User: The target is F420-dependent methylenetetrahydromethanopterin dehydrogenase from GOM Arc I cluster.

Target sequence: MVKVGFIKMGNIGTSIVIDLLFDEIAQREDSETRTFSSGAKMSKKEASQTEELKGWNPDLVIMISPNAMAPGPVAAREIWKDVPTIVVADGPTKKEGRQKLEDAGFGYIVLTVDPLIGAKREYLDTVEMVNFNADVTKTLAVTGAIRLVQETIDGVIEELKAGKTPTMPHILAKPEKCVEYGGFANPYAKARWI

Starting minibinder: GAERTLRRRVKAAEEYYKEYADSPEEAKEYTAHSAIINALTIAFKKGITEEQAYKQHEKQYNLYINGEKNVDTAVEVLKEFL

Backbone model:
Amino acid sequence: MVKVGFIKMGNIGTSIVIDLLFDEIAQREDSETRTFSSGAKMSKKEASQTEELKGWNPDLVIMISPNAMAPGPVAAREIWKDVPTIVVADGPTKKEGRQKLEDAGFGYIVLTVDPLIGAKREYLDTVEMVNFNADVTKTLAVTGAIRLVQETIDGVIEELKAGKTPTMPHILAKPEKCVEYGGFANPYAKARWI
Amino acid sequence: GAERTLRRRVKAAEEYYKEYADSPEEAKEYTAHSAIINALTIAFKKGITEEQAYKQHEKQYNLYINGEKNVDTAVEVLKEFL
């Protein structure tokens, strides 16, 4: 049984899709998931609240935020440093930040297109914000970003199921990387023969 | 219209990535990626199929890595479906 904790801090447009992917993982006989969400806040206060998941003893944590280097996400990683942890961000995490994550033993998947960029509350009501996010997220799914996240996390879960120390991913999900995962039924989505 | 909407979204991405990328070149790369994704998103609302969007993304990405990394590439993507 692999227990996967999902920790969302801040407003990240891809978190809903990742949470749905976890529901698919939870359908496995040998996997369970639990989610903590701070909502849109990602201060140190919200980081301390993630400790409520510790009593469940997750084998893997997925930490998602729009900015992995904000104080809350940083503090949460200190709290969870003894559990295999993959950071997912849909805003840029700079090279220095990615190196700090790697040096500390964390995995990361940095998505370079945030679905909420360009969505202005001055122009969009609540439902239009949801539609904006959904429209962009569909495009990210078709063009590979969402499958990249799903397959990367799945690979770590499979290593844990096998009793292995997992190889933590270090992925900057640029278009080149995403195109390898594109399409829904296309076995040759990697027509990049440049 | 659709082109104005795209340019507004790209402007927001430019301002965002200018602050958060490691270099002007990386900011341009992230902005161009966001521009192409948003162009395809608008094209979906005009009725393109998922397969058309996936293939167009590969095509435009290949042009991007071998050529111009700017919003005009994304506008060209959108115009192919108008």

Reply: All structures and binding changes here are computed predictions, unconfirmed by measurement.

User: The first binder mutant is Y17I/E26F/Y54F. Tyr17 contacts the target's Pro92 and Ile117 and hydrogen-bonds to its Thr112 backbone. Glu26 grazes target Arg98 and Leu172, and Tyr54 covers target Gly182 and Gly183. What happens?

Reply: It is predicted to bind much more weakly, with no reliable placement on the target. Isoleucine cannot make Tyr17's hydrogen bond, which may contribute. The starting sequence remains the working design.

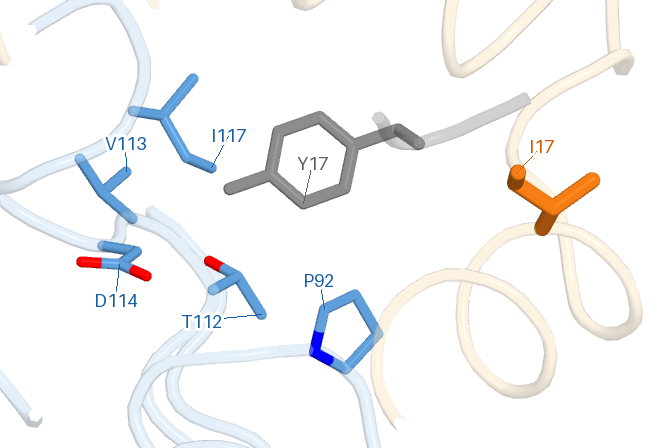
Y17I overlaid on the earlier pose near target Pro92, Thr112 and Ile117, with the old side chain gray, the new orange and the target blue. These views use one predicted model apiece and draw its polar contacts as dashes; a bond that most other predictions lack is treated as absent in the text.

User: What about Y16Q/E26W/T41W/F44E? Besides Glu26, this replaces Tyr16, against target Pro92 and Ile117; Thr41, which touches target Asp135 and Val136 and hydrogen-bonds to Thr139; and Phe44, against target Lys138, Thr139 and Val142.

Reply: The modelled interface deteriorates severely, leaving no trustworthy pose. Crowding at 41 and charge at 44 could both disrupt the fit around target Thr139, but neither is tested alone.

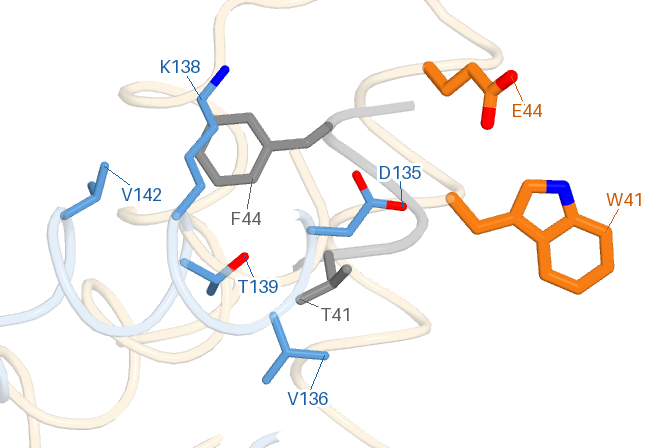
T41W/F44E overlaid on the earlier pose near target Asp135, Thr139 and Val142.

User: And Y17Q/F44M/K45G/Y61L? Tyr17 and Phe44 change again. Lys45 forms a salt bridge with target Asp135, while Tyr61 contacts target Pro175 and hydrogen-bonds to Glu176.

Reply: This is predicted to be deleterious. Gln17 keeps only target Pro92, Met44 loses Val142, and Leu61 reaches Val179 but gives up Glu176. The salt bridge also goes, so several losses may add up.

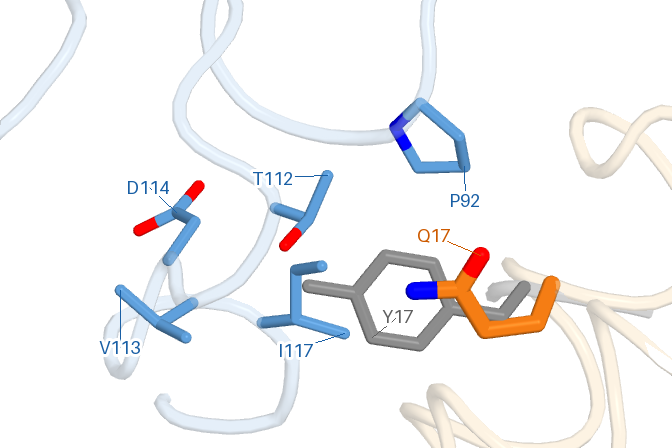
Y17Q beside target Pro92, Thr112 and Ile117.

User: Next is A21I/D22N/E58R. Ala21 brushes target Lys94, Asp22 contacts target Lys94 and hydrogen-bonds to the Lys95 backbone, and Glu58 touches target Val179.

Reply: The mutant is predicted to bind more weakly. Ile21 reaches target Pro92 and Arg58 keeps Val179, but Asn22 loses Lys95. This lysine-rich patch probably prefers an acidic partner.

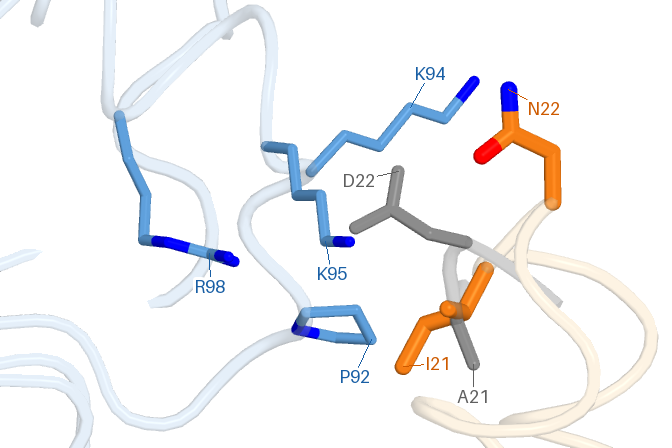
D22N/A21I near target Pro92, Lys94 and Lys95.

User: How does Y20W/Y30F/L40F/E58V fare? Alongside Glu58, it changes Tyr20, Tyr30 and Leu40, which rest on target Pro92, Thr112 and Thr139, respectively.

Reply: It is predicted to be strongly deleterious, and its pose is uncertain. Larger side chains at 20 and 40 might not fit, though the cause cannot be isolated.

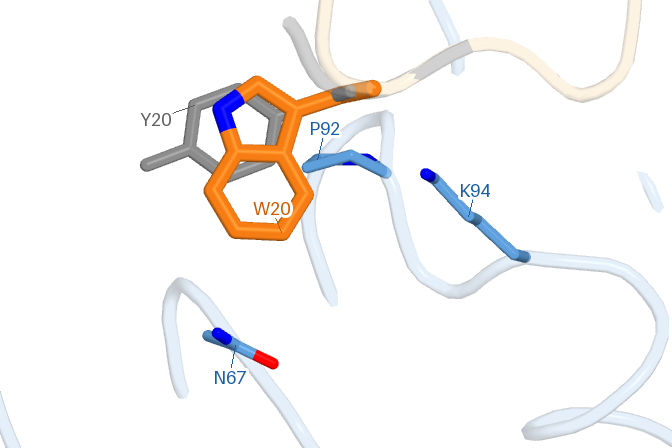
Y20W near target Asn67, Pro92 and Lys94.

User: What of Y54R/H57F/E58K? Tyr54 lies over target Gly182 and Gly183, His57 against target Thr143, and Glu58 against target Val179.

Reply: The combination is predicted to be neutral and is not kept. Arg54 meets target Val142 and Gly183, Lys58 retains Val179, and Phe57 adds Pro175 and Val179. Extra contacts evidently need not bring a predicted gain.

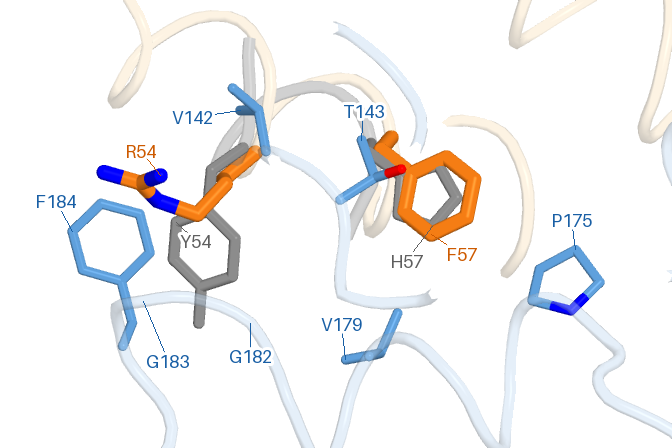
Y54R/H57F near target Val142, Thr143, Val179 and Gly183.

User: What does Y30S do alone, given Tyr30's contact with target Thr112?

Reply: The modelled interface deteriorates. Ser30 hardly reaches that threonine, and binder Glu26 replaces Glu29 in a salt bridge with target Lys174. Serine is probably too short to fill the space.

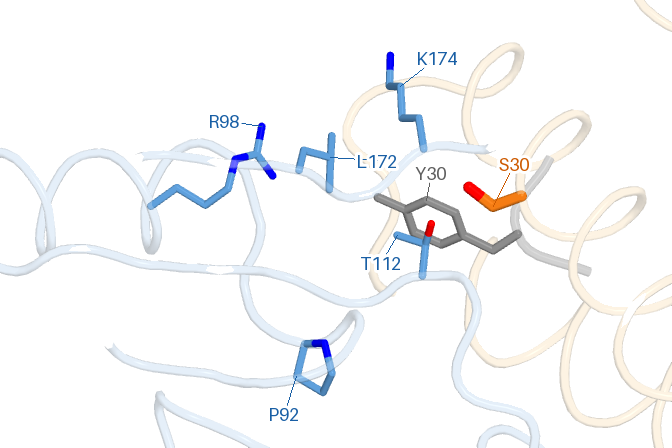
Y30S near target Thr112 and Lys174.

User: And Y16V, replacing the ring against target Pro92 and Ile117?

Reply: It is predicted to be deleterious. Val16 makes no lasting target contact, suggesting that this position needs more reach.

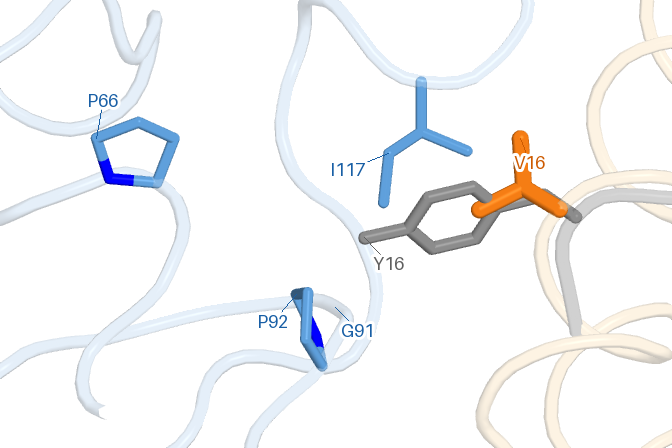
Y16V near target Pro92 and Ile117.

User: How about Y16I at that same site?

Reply: This too is predicted to bind more weakly. Ile16 touches target Ile117 but misses Pro92. Tyrosine's broad ring seems better suited to spanning both.

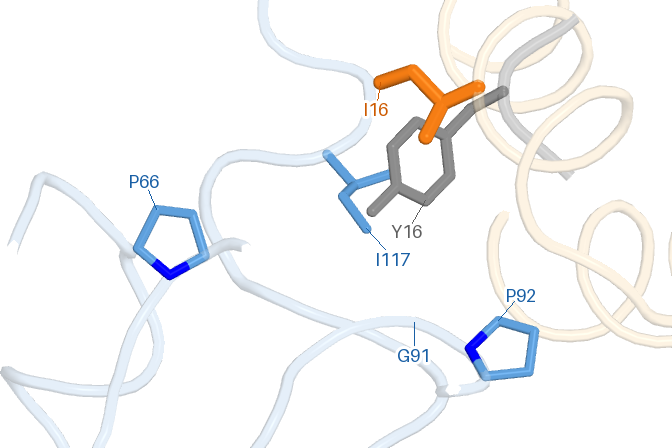
Y16I near target Pro92 and Ile117.

User: Then Y16F/A21L/E58Y, where the old residues meet target Pro92 and Ile117, Lys94 (faintly), and Val179, respectively?

Reply: The modelled interface deteriorates. Phe16 preserves both contacts, Leu21 reaches target Pro92, and Tyr58 keeps Val179. However, binder Asp22 loses target Lys95, as in the other mutant that enlarges residue 21. That loop disturbance could matter, so the missing hydroxyl at 16 cannot be singled out.

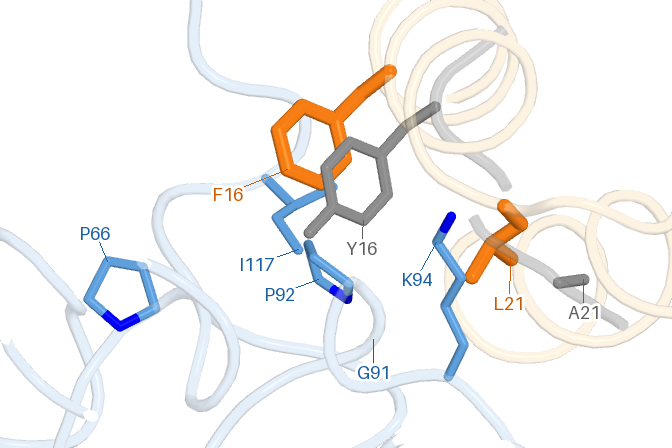
Y16F/A21L near target Pro92, Lys94 and Ile117.

User: What about N38F? Asn38 only skims target Phe132 and Val136.

Reply: Predicted binding is essentially unchanged, and the mutation is left behind. Phe38 nestles against target Ile117 and Val136, while binder Arg9 gains hydrogen bonds to the target backbone. The contacts do not explain why no benefit follows.

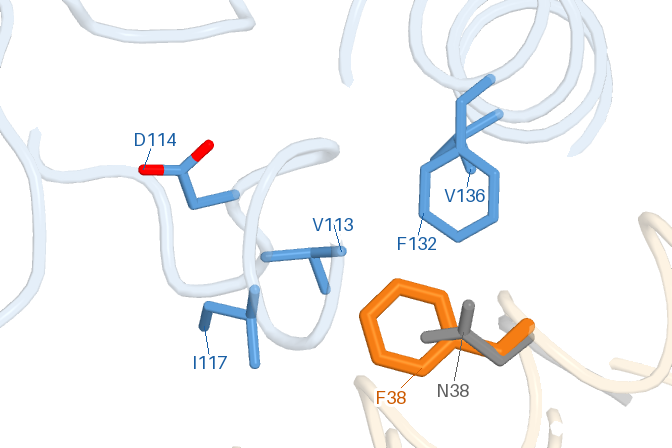
N38F near target Ile117, Phe132 and Val136.

User: Next comes Y20L/E26D/E50A. Tyr20 touches target Pro92, Glu26 grazes target Arg98 and Leu172, and Glu50 contacts target Lys138, Val142 and Phe184.

Reply: This mutant is predicted to bind much more tightly and becomes the working design. Leu20 keeps target Pro92, Ala50 retains only Phe184, and Asp26 takes over the Lys174 salt bridge from binder Glu29. Smaller side chains may let the helices settle better, and alanine avoids placing charge against hydrophobic residues, but the credit cannot be divided.

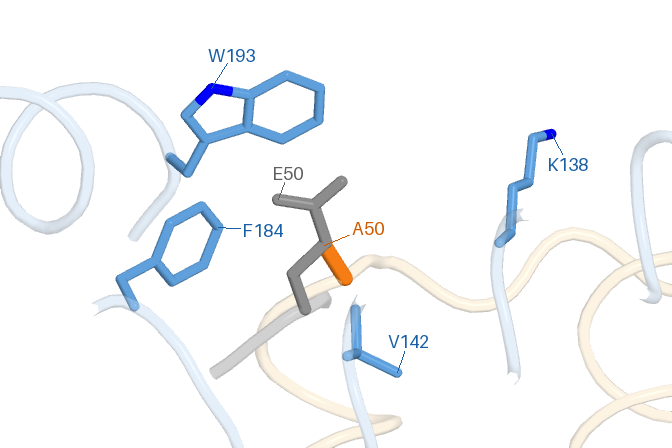
E50A near target Lys138, Val142 and Phe184.

User: On that background, what does H33W do? His33 contacts target Val113 and Pro175, having lost its hydrogen bond to Thr112 in the last step.

Reply: The modelled interface improves, so Trp33 joins the working design. It keeps both contacts and adds target Thr143, while binder Glu29 regains target Lys174. The larger ring probably fills this mostly nonpolar hollow more completely.

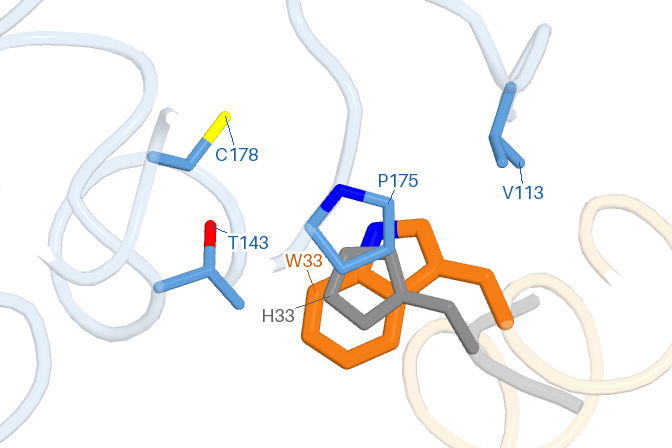
H33W among target Val113, Thr143 and Pro175.

User: And L20E/Y30Q/Y54R/K69L? Leu20 now only brushes target Pro92 and Lys94, Tyr30 contacts target Pro92 and Thr112, and Tyr54 spans target Val142 and Gly183 through Asn186. Lys69 has no stable contact.

Reply: The set is predicted to be beneficial and is carried forward. Glu20 remains peripheral, Gln30 keeps target Thr112, Arg54 keeps Phe184, and Leu69 stays off the interface. Binder Trp33 and Tyr64 gain hydrogen bonds to the target's Ala173 backbone and Glu176, respectively, although Tyr17 loses its bond to Thr112. The gain may therefore be indirect, with no single mutation clearly responsible.

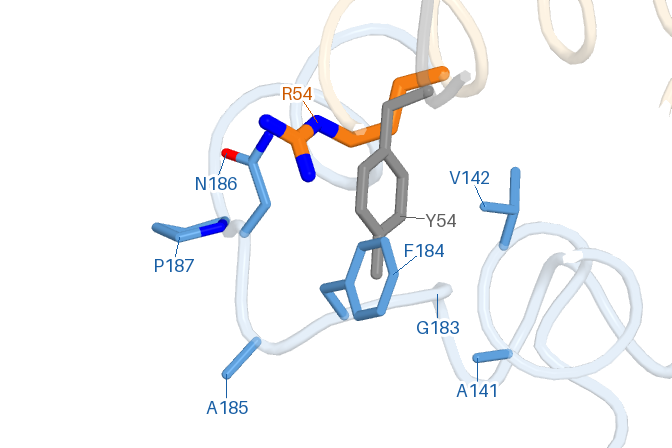
Y54R near target Val142, Gly183 and Phe184.

User: What about I37Q/N62L/Y64W? Ile37 sits among target Val113, Pro115 and Thr139, Asn62 has no persistent contact, and Tyr64 touches target Pro175 and hydrogen-bonds to Glu176.

Reply: It is predicted to bind more weakly, and the binder shifts. Gln37 trades target Val113 and Pro115 for Pro175, Trp64 touches Glu176 without the hydrogen bond, and Leu62 stays clear. Binder Tyr16 and Tyr17 both leave target Ile117. A polar amide in this nonpolar cluster is a plausible cause, though not isolated.

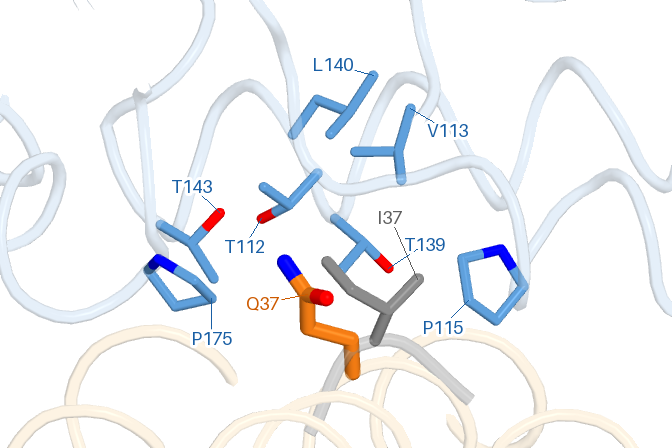
I37Q near target Val113, Pro115, Thr139 and Pro175.

User: And H57K, where His57 rests against target Val142 and Thr143?

Reply: The mutation is predicted to be deleterious. Lys57 contacts target Val142 and hydrogen-bonds to its backbone, but leaves Thr143, and binder Trp33 loses its bond to target Ala173. A ring may fit better here, consistent with Phe57 being tolerated in an earlier combination.

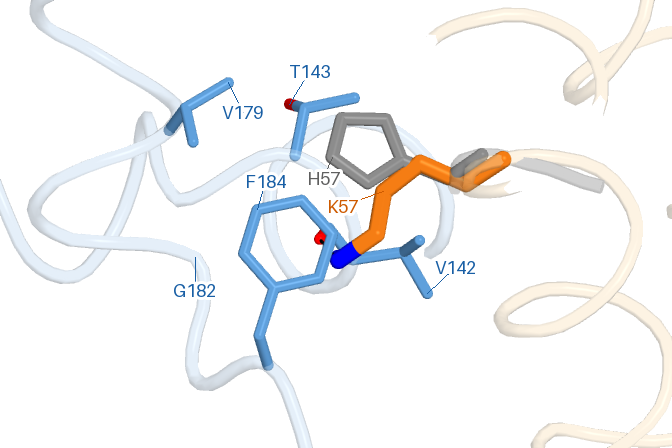
H57K near target Val142 and Thr143.

User: Which design is best overall, and what does this target want?

Reply: The best is the working design, carrying Y20E/E26D/Y30Q/H33W/E50A/Y54R/K69L relative to the start. It is predicted to bind much more tightly, with a confidently modelled interface.

Final sequence: GAERTLRRRVKAAEEYYKEEADSPEDAKEQTAWSAIINALTIAFKKGITAEQARKQHEKQYNLYINGELNVDTAVEVLKEFL

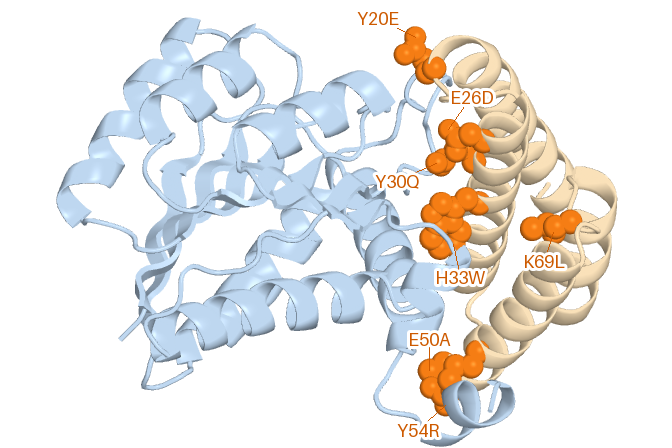
The final complex, with the target pale blue, the binder pale orange and the changed side chains as orange spheres.

The predictions favor a largely nonpolar center on the binder's second helix: Trp33 among target Val113, Thr143 and Pro175, Ile37 against Val113 and Pro115, and Leu40, Thr41 and Phe44 around Thr139, with Thr41 supplying a hydrogen bond. On the flanks, they favor binder tyrosines at 16 and 17 near target Ile117 and at 61 and 64 near Pro175 and Glu176, plus a ring at 57 against Thr143. Acidic binder residues suit the basic edge, with Asp22 by target Lys94, Lys95 and Arg98, and Glu29 by Lys174.

Single mutations give the clearest guidance, supporting tryptophan at binder position 33 and arguing against valine or isoleucine at 16, serine at 30 and lysine at 57. Combinations more tentatively favor alanine at 50 and warn against bulk at 21, 40 or 41, polar replacements at 37 or 44, and losing the charge at 22.